# Nanobody design against a Streptomyces phosphopantetheine-binding protein

The target is a phosphopantetheine-binding protein from Streptomyces, possibly a single domain of it. The site spans neighboring helices and loops and mixes acidic, polar and hydrophobic side chains. Every structure and binding effect here is a computational prediction, with no experimental measurement behind it.

Target sequence: MSEPVDASMDTTDIENVVVQIWQSLLGLDGIGPDDNFFLLGGRSLTAMRVVTQVRDQIGVPVKLADIFRAPELRSFAELLGKRIAEHEQVVPRDSK

Starting nanobody: QVQLQESGGGLVQAGGSLRLSCAASERISGRYSMGWFRQGPGKEREFAAAISRSGSTTYYADSVKGRFTISRDNDKNTVYLQMNSLKPDDTAVYYCAALRLLVSGNSDLEKFVRYWGQGTQVTVSS

Predicted starting complex, target first:
Amino acid sequence: MSEPVDASMDTTDIENVVVQIWQSLLGLDGIGPDDNFFLLGGRSLTAMRVVTQVRDQIGVPVKLADIFRAPELRSFAELLGKRIAEHEQVVPRDSK
Amino acid sequence: QVQLQESGGGLVQAGGSLRLSCAASERISGRYSMGWFRQGPGKEREFAAAISRSGSTTYYADSVKGRFTISRDNDKNTVYLQMNSLKPDDTAVYYCAALRLLVSGNSDLEKFVRYWGQGTQVTVSS
């Protein structure tokens, strides 16, 4: 019997975190997975705040460019999911 | 290998205070949001408190809000739970946990735990 192992998050869980962050920073309700950050009124300053909050709450590398590249909520959440999986499988080295 | 190690548990009288510590390995410290969970006799393990990586965001279960304070010192790779005004119902094994993500305190955060500590017993006598 194989042990139940889940190295990746449910996409819905990550989407819920992103919805919470975007709604708080944009001052909106009812953000859905197909909504575009910039079409909702997001600008560069608010995008920088999203990046900061994501780093604090999730702890994966993310840059401002990532929001521009994946501006829809679901696409951004998918990008974060890949970063979480990679982060947990990182080859060790703080050799500096 | 030990990733998270709790300490500071013990026996305390109702109304008393106790401070739990959780030493995290350097690999974990600063990379994860952290939380405390507890499991009382014959009960399901439940969320108690959580703190973001920087310490700027904290969440508490309603049952401990106002009495417990979570904090962290990233320079010492340590997370703390200050427990005041303790009640017999606070008797439990307390677990430190590293969280893959931190979301509002109304969510079931246990599903996001990446690493668990070994647990430390807190017993509150009447």

Numbering is sequential along each chain, not by an antibody scheme. Each round makes swaps in the nanobody and is compared with the baseline, the best design so far. Swaps carry forward only when they make a new baseline.

## S52Y/F112A

In the nanobody, Ser52 of CDR2 hydrogen-bonds to target Asp56, and Phe112 of CDR3 rests against target Met9 and Asp13. Predicted binding is greatly reduced, and no reliable pose emerges. Tyrosine may crowd the aspartate, while alanine gives up a broad packing surface.

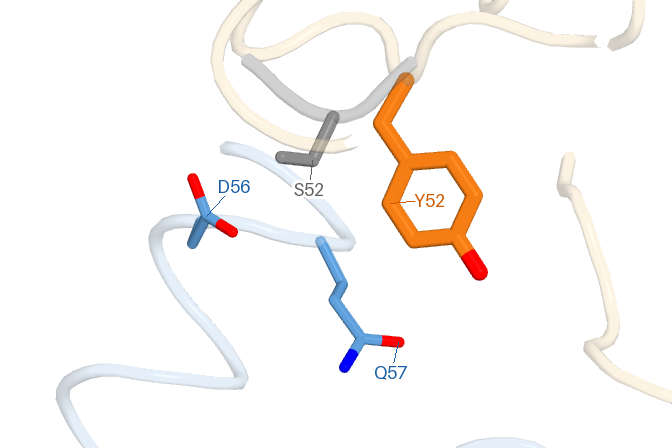
S52Y near target Asp56 and Gln57, with the old side chain gray, the new one orange and target residues blue. Only one of the repeated predictions is pictured each time, with dashes for its possible hydrogen bonds; only those that persist from model to model count as bonds in the text.

## L102S/F112H

CDR3's Leu102 lies against target Gln57 and hydrogen-bonds to it through the backbone. It changes along with Phe112, the cover for target Met9. The pair scores below the baseline in the prediction. The pose shifts, Ser102 only grazes Gln57, and His112 hydrogen-bonds to target Asp13 but leaves Met9. The added polar bond apparently cannot repay the lost contacts.

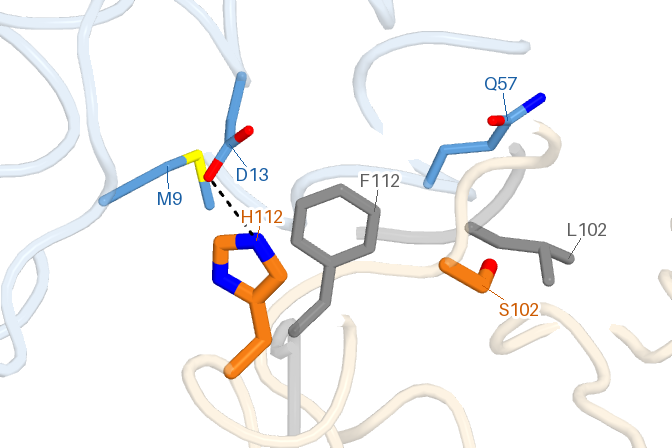
F112H and L102S with target Met9, Asp13 and Gln57.

## L101V/V103H

In CDR3, Leu101 touches target Met9 and Val17, and Val103 also meets Val17. Predicted binding is weaker, with no dependable placement of the nanobody. A shorter side chain and a more polar one may both fit this hydrophobic patch poorly.

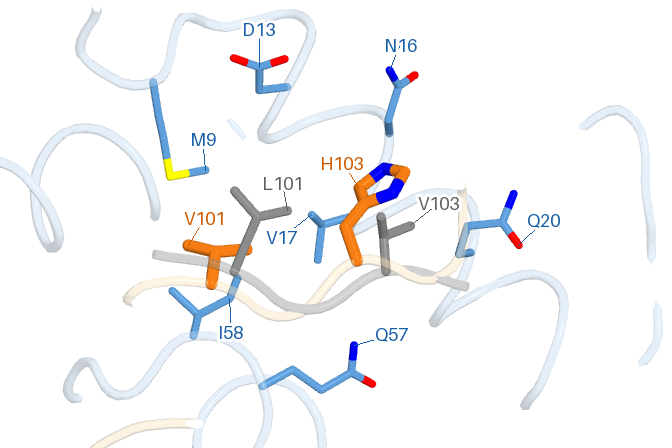
L101V and V103H amid target residues including Met9, Val17 and Ile58.

## R53Q/F112Y

Arg53 in CDR2 lies along target Arg55, Asp56 and Gly59 and hydrogen-bonds to the Arg55 backbone; Phe112 covers target Met9 and Asp13. The variant comes out behind in the prediction. Gln53 keeps its backbone bonds to Asp56 but loses Arg55 and Gly59. Tyr112 preserves the packing and adds a hydrogen bond to Asp13, so arginine's lost reach is the likelier cause.

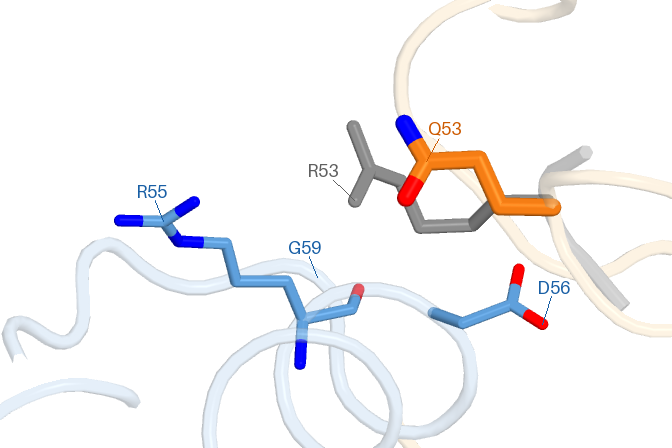
R53Q with target Arg55, Asp56 and Gly59.

## R100Y/K111H

Both CDR3 residues form salt bridges, Arg100 with target Glu88 and Lys111 with target Asp13. Arg100 also contacts target Met9 and the Asp6 backbone. Replacing them is predicted to be severely damaging, and the pose becomes uncertain. Removing two positive charges from an acidic surface is a plausible explanation.

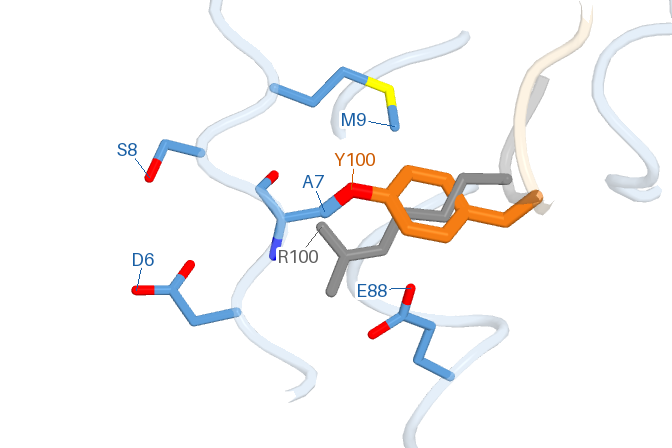
R100Y near target Asp6, Met9 and Glu88.

## S29F/L102F

Ser29 in CDR1 has no lasting contact with the target, while Leu102 sits against target Gln57. Predicted binding is essentially unchanged, so the baseline stays. Phe29 also makes no stable contact, and Phe102 reproduces leucine's packing and backbone bonds. A different large hydrophobic side chain seems to do the same job there.

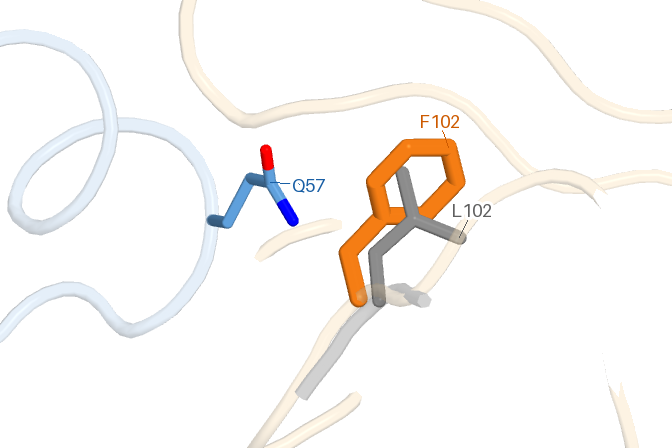
L102F beside target Gln57.

## L102F/V103P

The same swap beside target Gln57 is joined by a change to Val103, which touches target Val17. The combination is predicted to be tolerated, without a gain. Phe102 stays against Gln57 with a hydrogen bond lost, and Pro103 gives up Val17. That valine contact appears dispensable here, though new bonds from nanobody Arg53 to the backbone of target residues 56–58 may compensate.

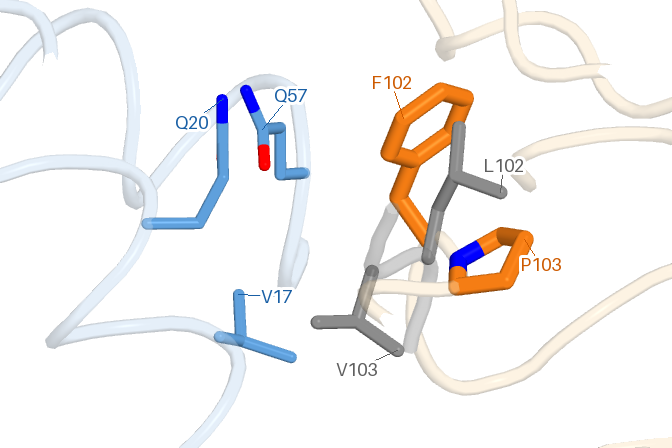
L102F and V103P with target Val17, Gln20 and Gln57.

## L101Y/S104L

Leu101 contacts target Met9 and Val17, and Ser104, also in CDR3, hydrogen-bonds to target Gln20. Predicted binding is much stronger, and this design becomes the baseline.

In a shifted pose, Tyr101 nestles among target Met9, Ile58 and Ile84 and hydrogen-bonds to Glu88. Leu104 trades serine's bonds for packing against Gln20, and nanobody Val103 gains target Met9. Tyrosine plausibly suits this spot because its ring covers hydrophobic surface while its hydroxyl reaches an acid. Neither swap is tested alone, so they share the credit.

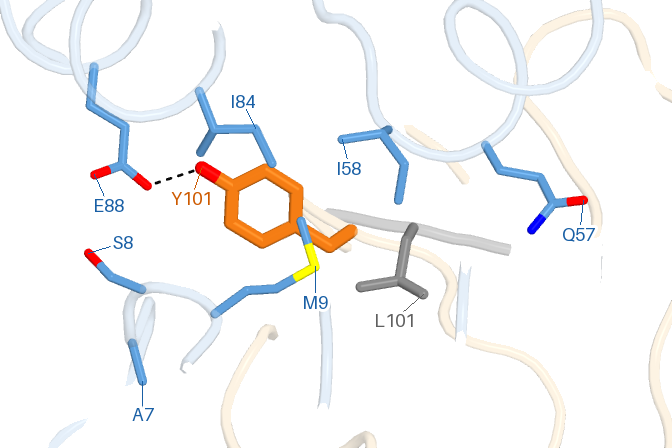
L101Y among target Met9, Ile58, Ile84 and Glu88.

## R100Y/F112P

In the new baseline, Arg100 forms its salt bridge with target Asp6, and Phe112 lies against target Ala7 and Met9. The variant scores far below it in the prediction. Tyr100 touches target Ala7 and Ser8, Pro112 holds no lasting contact, and the pose moves, costing Tyr101 its target partners Ile84 and Glu88. The two original residues may help position the whole loop.

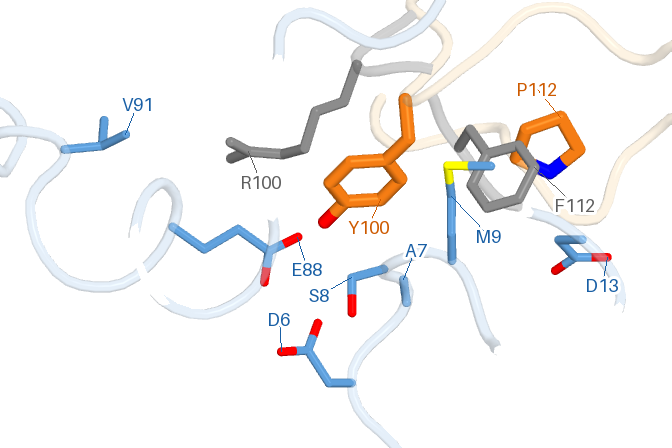
R100Y and F112P near target Asp6, Ala7, Ser8 and Met9.

## S52R/Y115H

Ser52 sits against target Asp56 and hydrogen-bonds to it, while CDR3's Tyr115 only brushes target Ser95. Predicted binding is much weaker, and no trustworthy pose results. Arginine could complement the aspartate's charge, but like tyrosine earlier, it may be too large for serine's place.

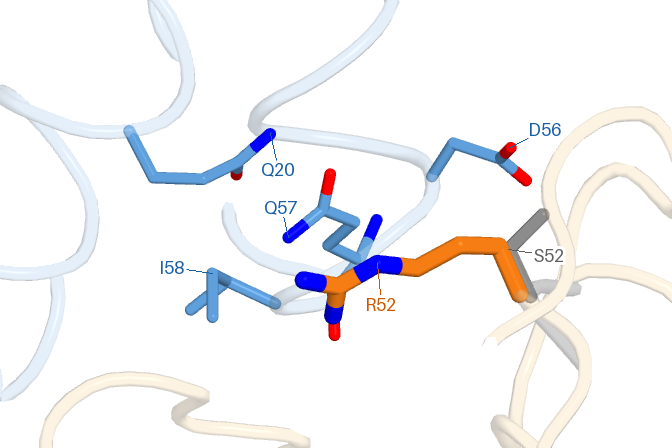
S52R overlaid on the baseline pose, with target Gln20, Asp56, Gln57 and Ile58.

## L102R/Y115L

Leu102 provides packing and backbone bonds to target Gln57, and Tyr115 has its marginal contact with target Ser95. The pair falls far behind in the prediction, without a settled pose. Given the serine and phenylalanine variants, position 102 may prefer a hydrophobic side chain. However, both rounds that replace Tyr115 also fare badly, so it could matter too.

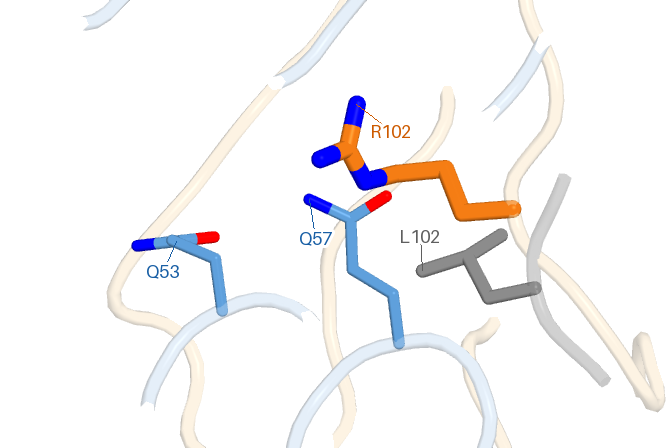
L102R near target Gln53 and Gln57.

## S33R/L104R

Ser33 in CDR1 lightly touches target Asp56 and Gln57, and Leu104 leans on target Gln20. Predicted binding is sharply reduced. Arg104 still meets Gln20, and Arg33 contacts target Gln57 and Ile58, bonding to the Gln57 backbone. Meanwhile, nanobody Arg53 loses hydrogen bonds to the Asp56 and Gln57 backbone and its contact with target Gly59. The new Arg33 may be displacing an established anchor.

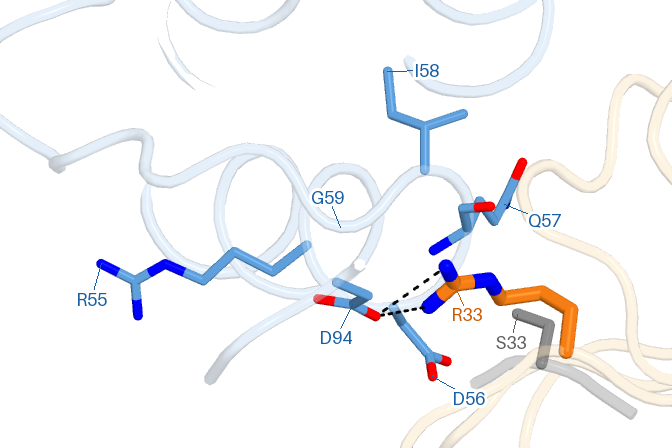
S33R beside the target stretch from Arg55 to Gly59.

## F112H/V113I

Phe112 covers target Ala7 and Met9, and neighboring Val113 pairs its backbone with that of target Asp6. These swaps are predicted to be damaging. Ile113 keeps the pairing, while His112 still touches Met9 and exchanges packing against Ala7 for a bond to its backbone. As in the earlier histidine variant, a polar ring may be a poorer cover than phenylalanine.

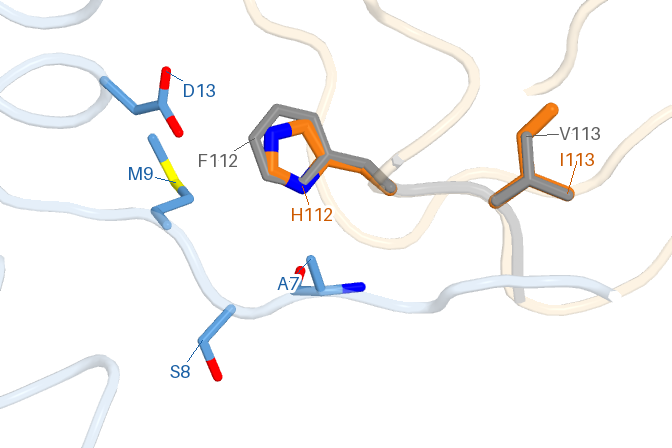
F112H and V113I with target Ala7, Ser8, Met9 and Asp13.

## F112A/R114D

Besides Phe112 over target Ala7 and Met9, this round changes CDR3's Arg114. That arginine forms a salt bridge with target Asp6, hydrogen-bonds to target Ser95 and lies against the like-charged target Arg93. Predicted binding is far weaker, and the complex has no reliable geometry. Alanine removes the ring, and aspartate probably repels Asp6.

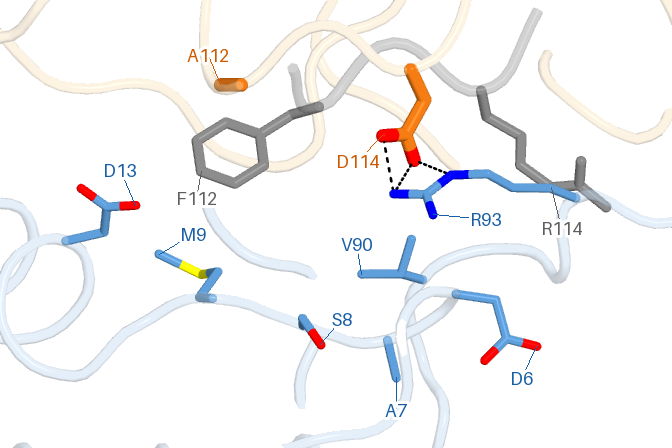
R114D and F112A near target Asp6, Ala7, Met9 and Arg93.

## F112I/R114Q

Phe112 again gives up its ring beside target Ala7 and Met9, and Arg114 its charge beside target Asp6. This design lands well behind the baseline in the prediction. Ile112 retains only Met9, and Gln114 skims target residues 91–94. As the pose shifts, Arg100 loses its salt bridge with target Asp6 and Tyr101 its bond to target Glu88. The ring, the charge or both seem to hold CDR3 in place.

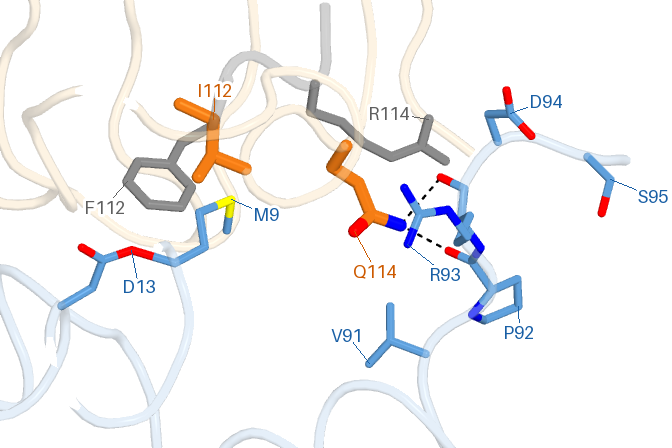
R114Q and F112I with target Met9, Asp13 and Val91 through Ser95.

## T57I/R114K

Thr57 in CDR2 grazes target Gln53, Asp56 and Gln57, while Arg114 sits between target Asp6 and Arg93. Predicted binding is improved, and both swaps enter the baseline.

Ile57 remains peripheral. Lys114 rests against Asp6 without arginine's salt bridge or Ser95 bond, and it no longer crowds Arg93. Framework Arg45 gains a hydrogen bond to target Ser2. Lysine may keep a useful positive charge near the acid with less repulsion, although the contacts cannot separate its effect from isoleucine's.

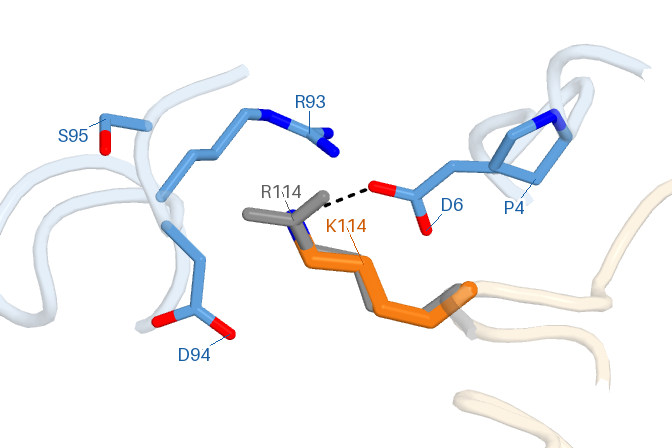
R114K with target Pro4, Asp6, Arg93, Asp94 and Ser95.

## R100N/K111F

Arg100 forms a salt bridge with target Asp6. Lys111 forms another with target Asp13, touches target Ala7 and pairs with the Asp6–Ala7 backbone. The prediction puts this variant far below the baseline. Asn100 makes only glancing contacts, and Phe111 keeps just the Ala7 packing. Both salt bridges disappear, which again suggests that the acidic surface needs these charges.

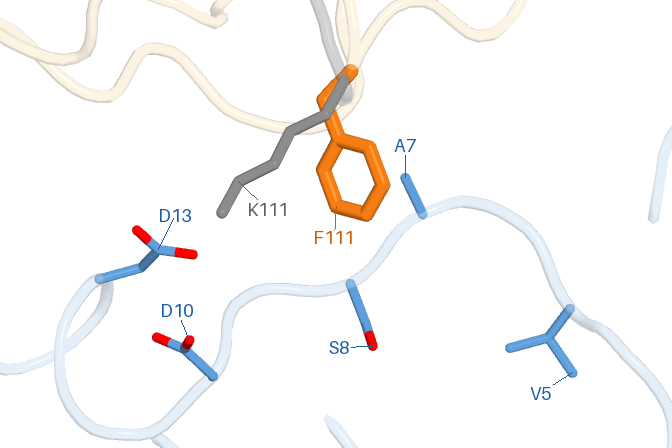
K111F near target Ala7, Asp10 and Asp13.

## The design with T57I/L101Y/S104L/R114K

The best design carries these four swaps. Its predicted binding is far stronger than that of the start, and its interface is modelled with confidence.

Final nanobody: QVQLQESGGGLVQAGGSLRLSCAASERISGRYSMGWFRQGPGKEREFAAAISRSGSITYYADSVKGRFTISRDNDKNTVYLQMNSLKPDDTAVYYCAALRYLVLGNSDLEKFVKYWGQGTQVTVSS

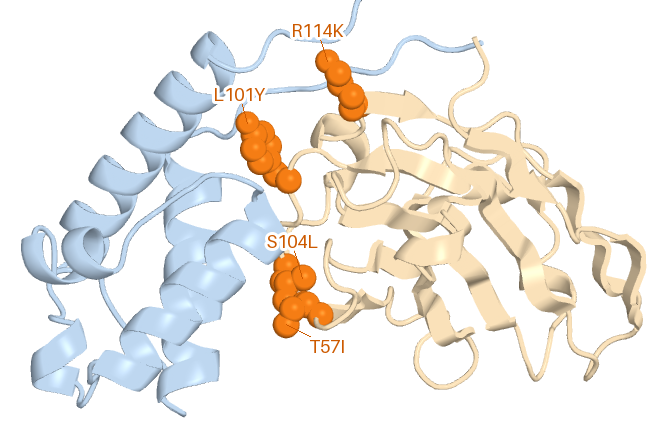
The final complex, with the target pale blue, the nanobody pale orange and side chains that differ from the start as orange spheres.

## What the predictions favor

Around target Asp56, the predictions favor small hydrogen-bonding serines at nanobody positions 52, 54 and 56, with Arg53 reaching along the target backbone. Over the hydrophobic patch of target Met9, Ile58 and Ile84, they favor Tyr101, which also bonds to target Glu88. It arrives together with Leu104 against target Gln20. Position 102 takes leucine or phenylalanine beside target Gln57, and Phe112 is the preferred cover for target Ala7 and Met9.

Near target Asp6 and Asp13, the predictions favor positive charge from Arg100, Lys111 and Lys114, with nanobody residues 111 and 113 pairing to the target backbone. They disfavor designs that remove those charges, put bulky residues at 33 or 52, make 102 polar or replace Phe112, especially with a nonaromatic residue. Because every round changes a pair of residues, these single-position preferences remain inferences.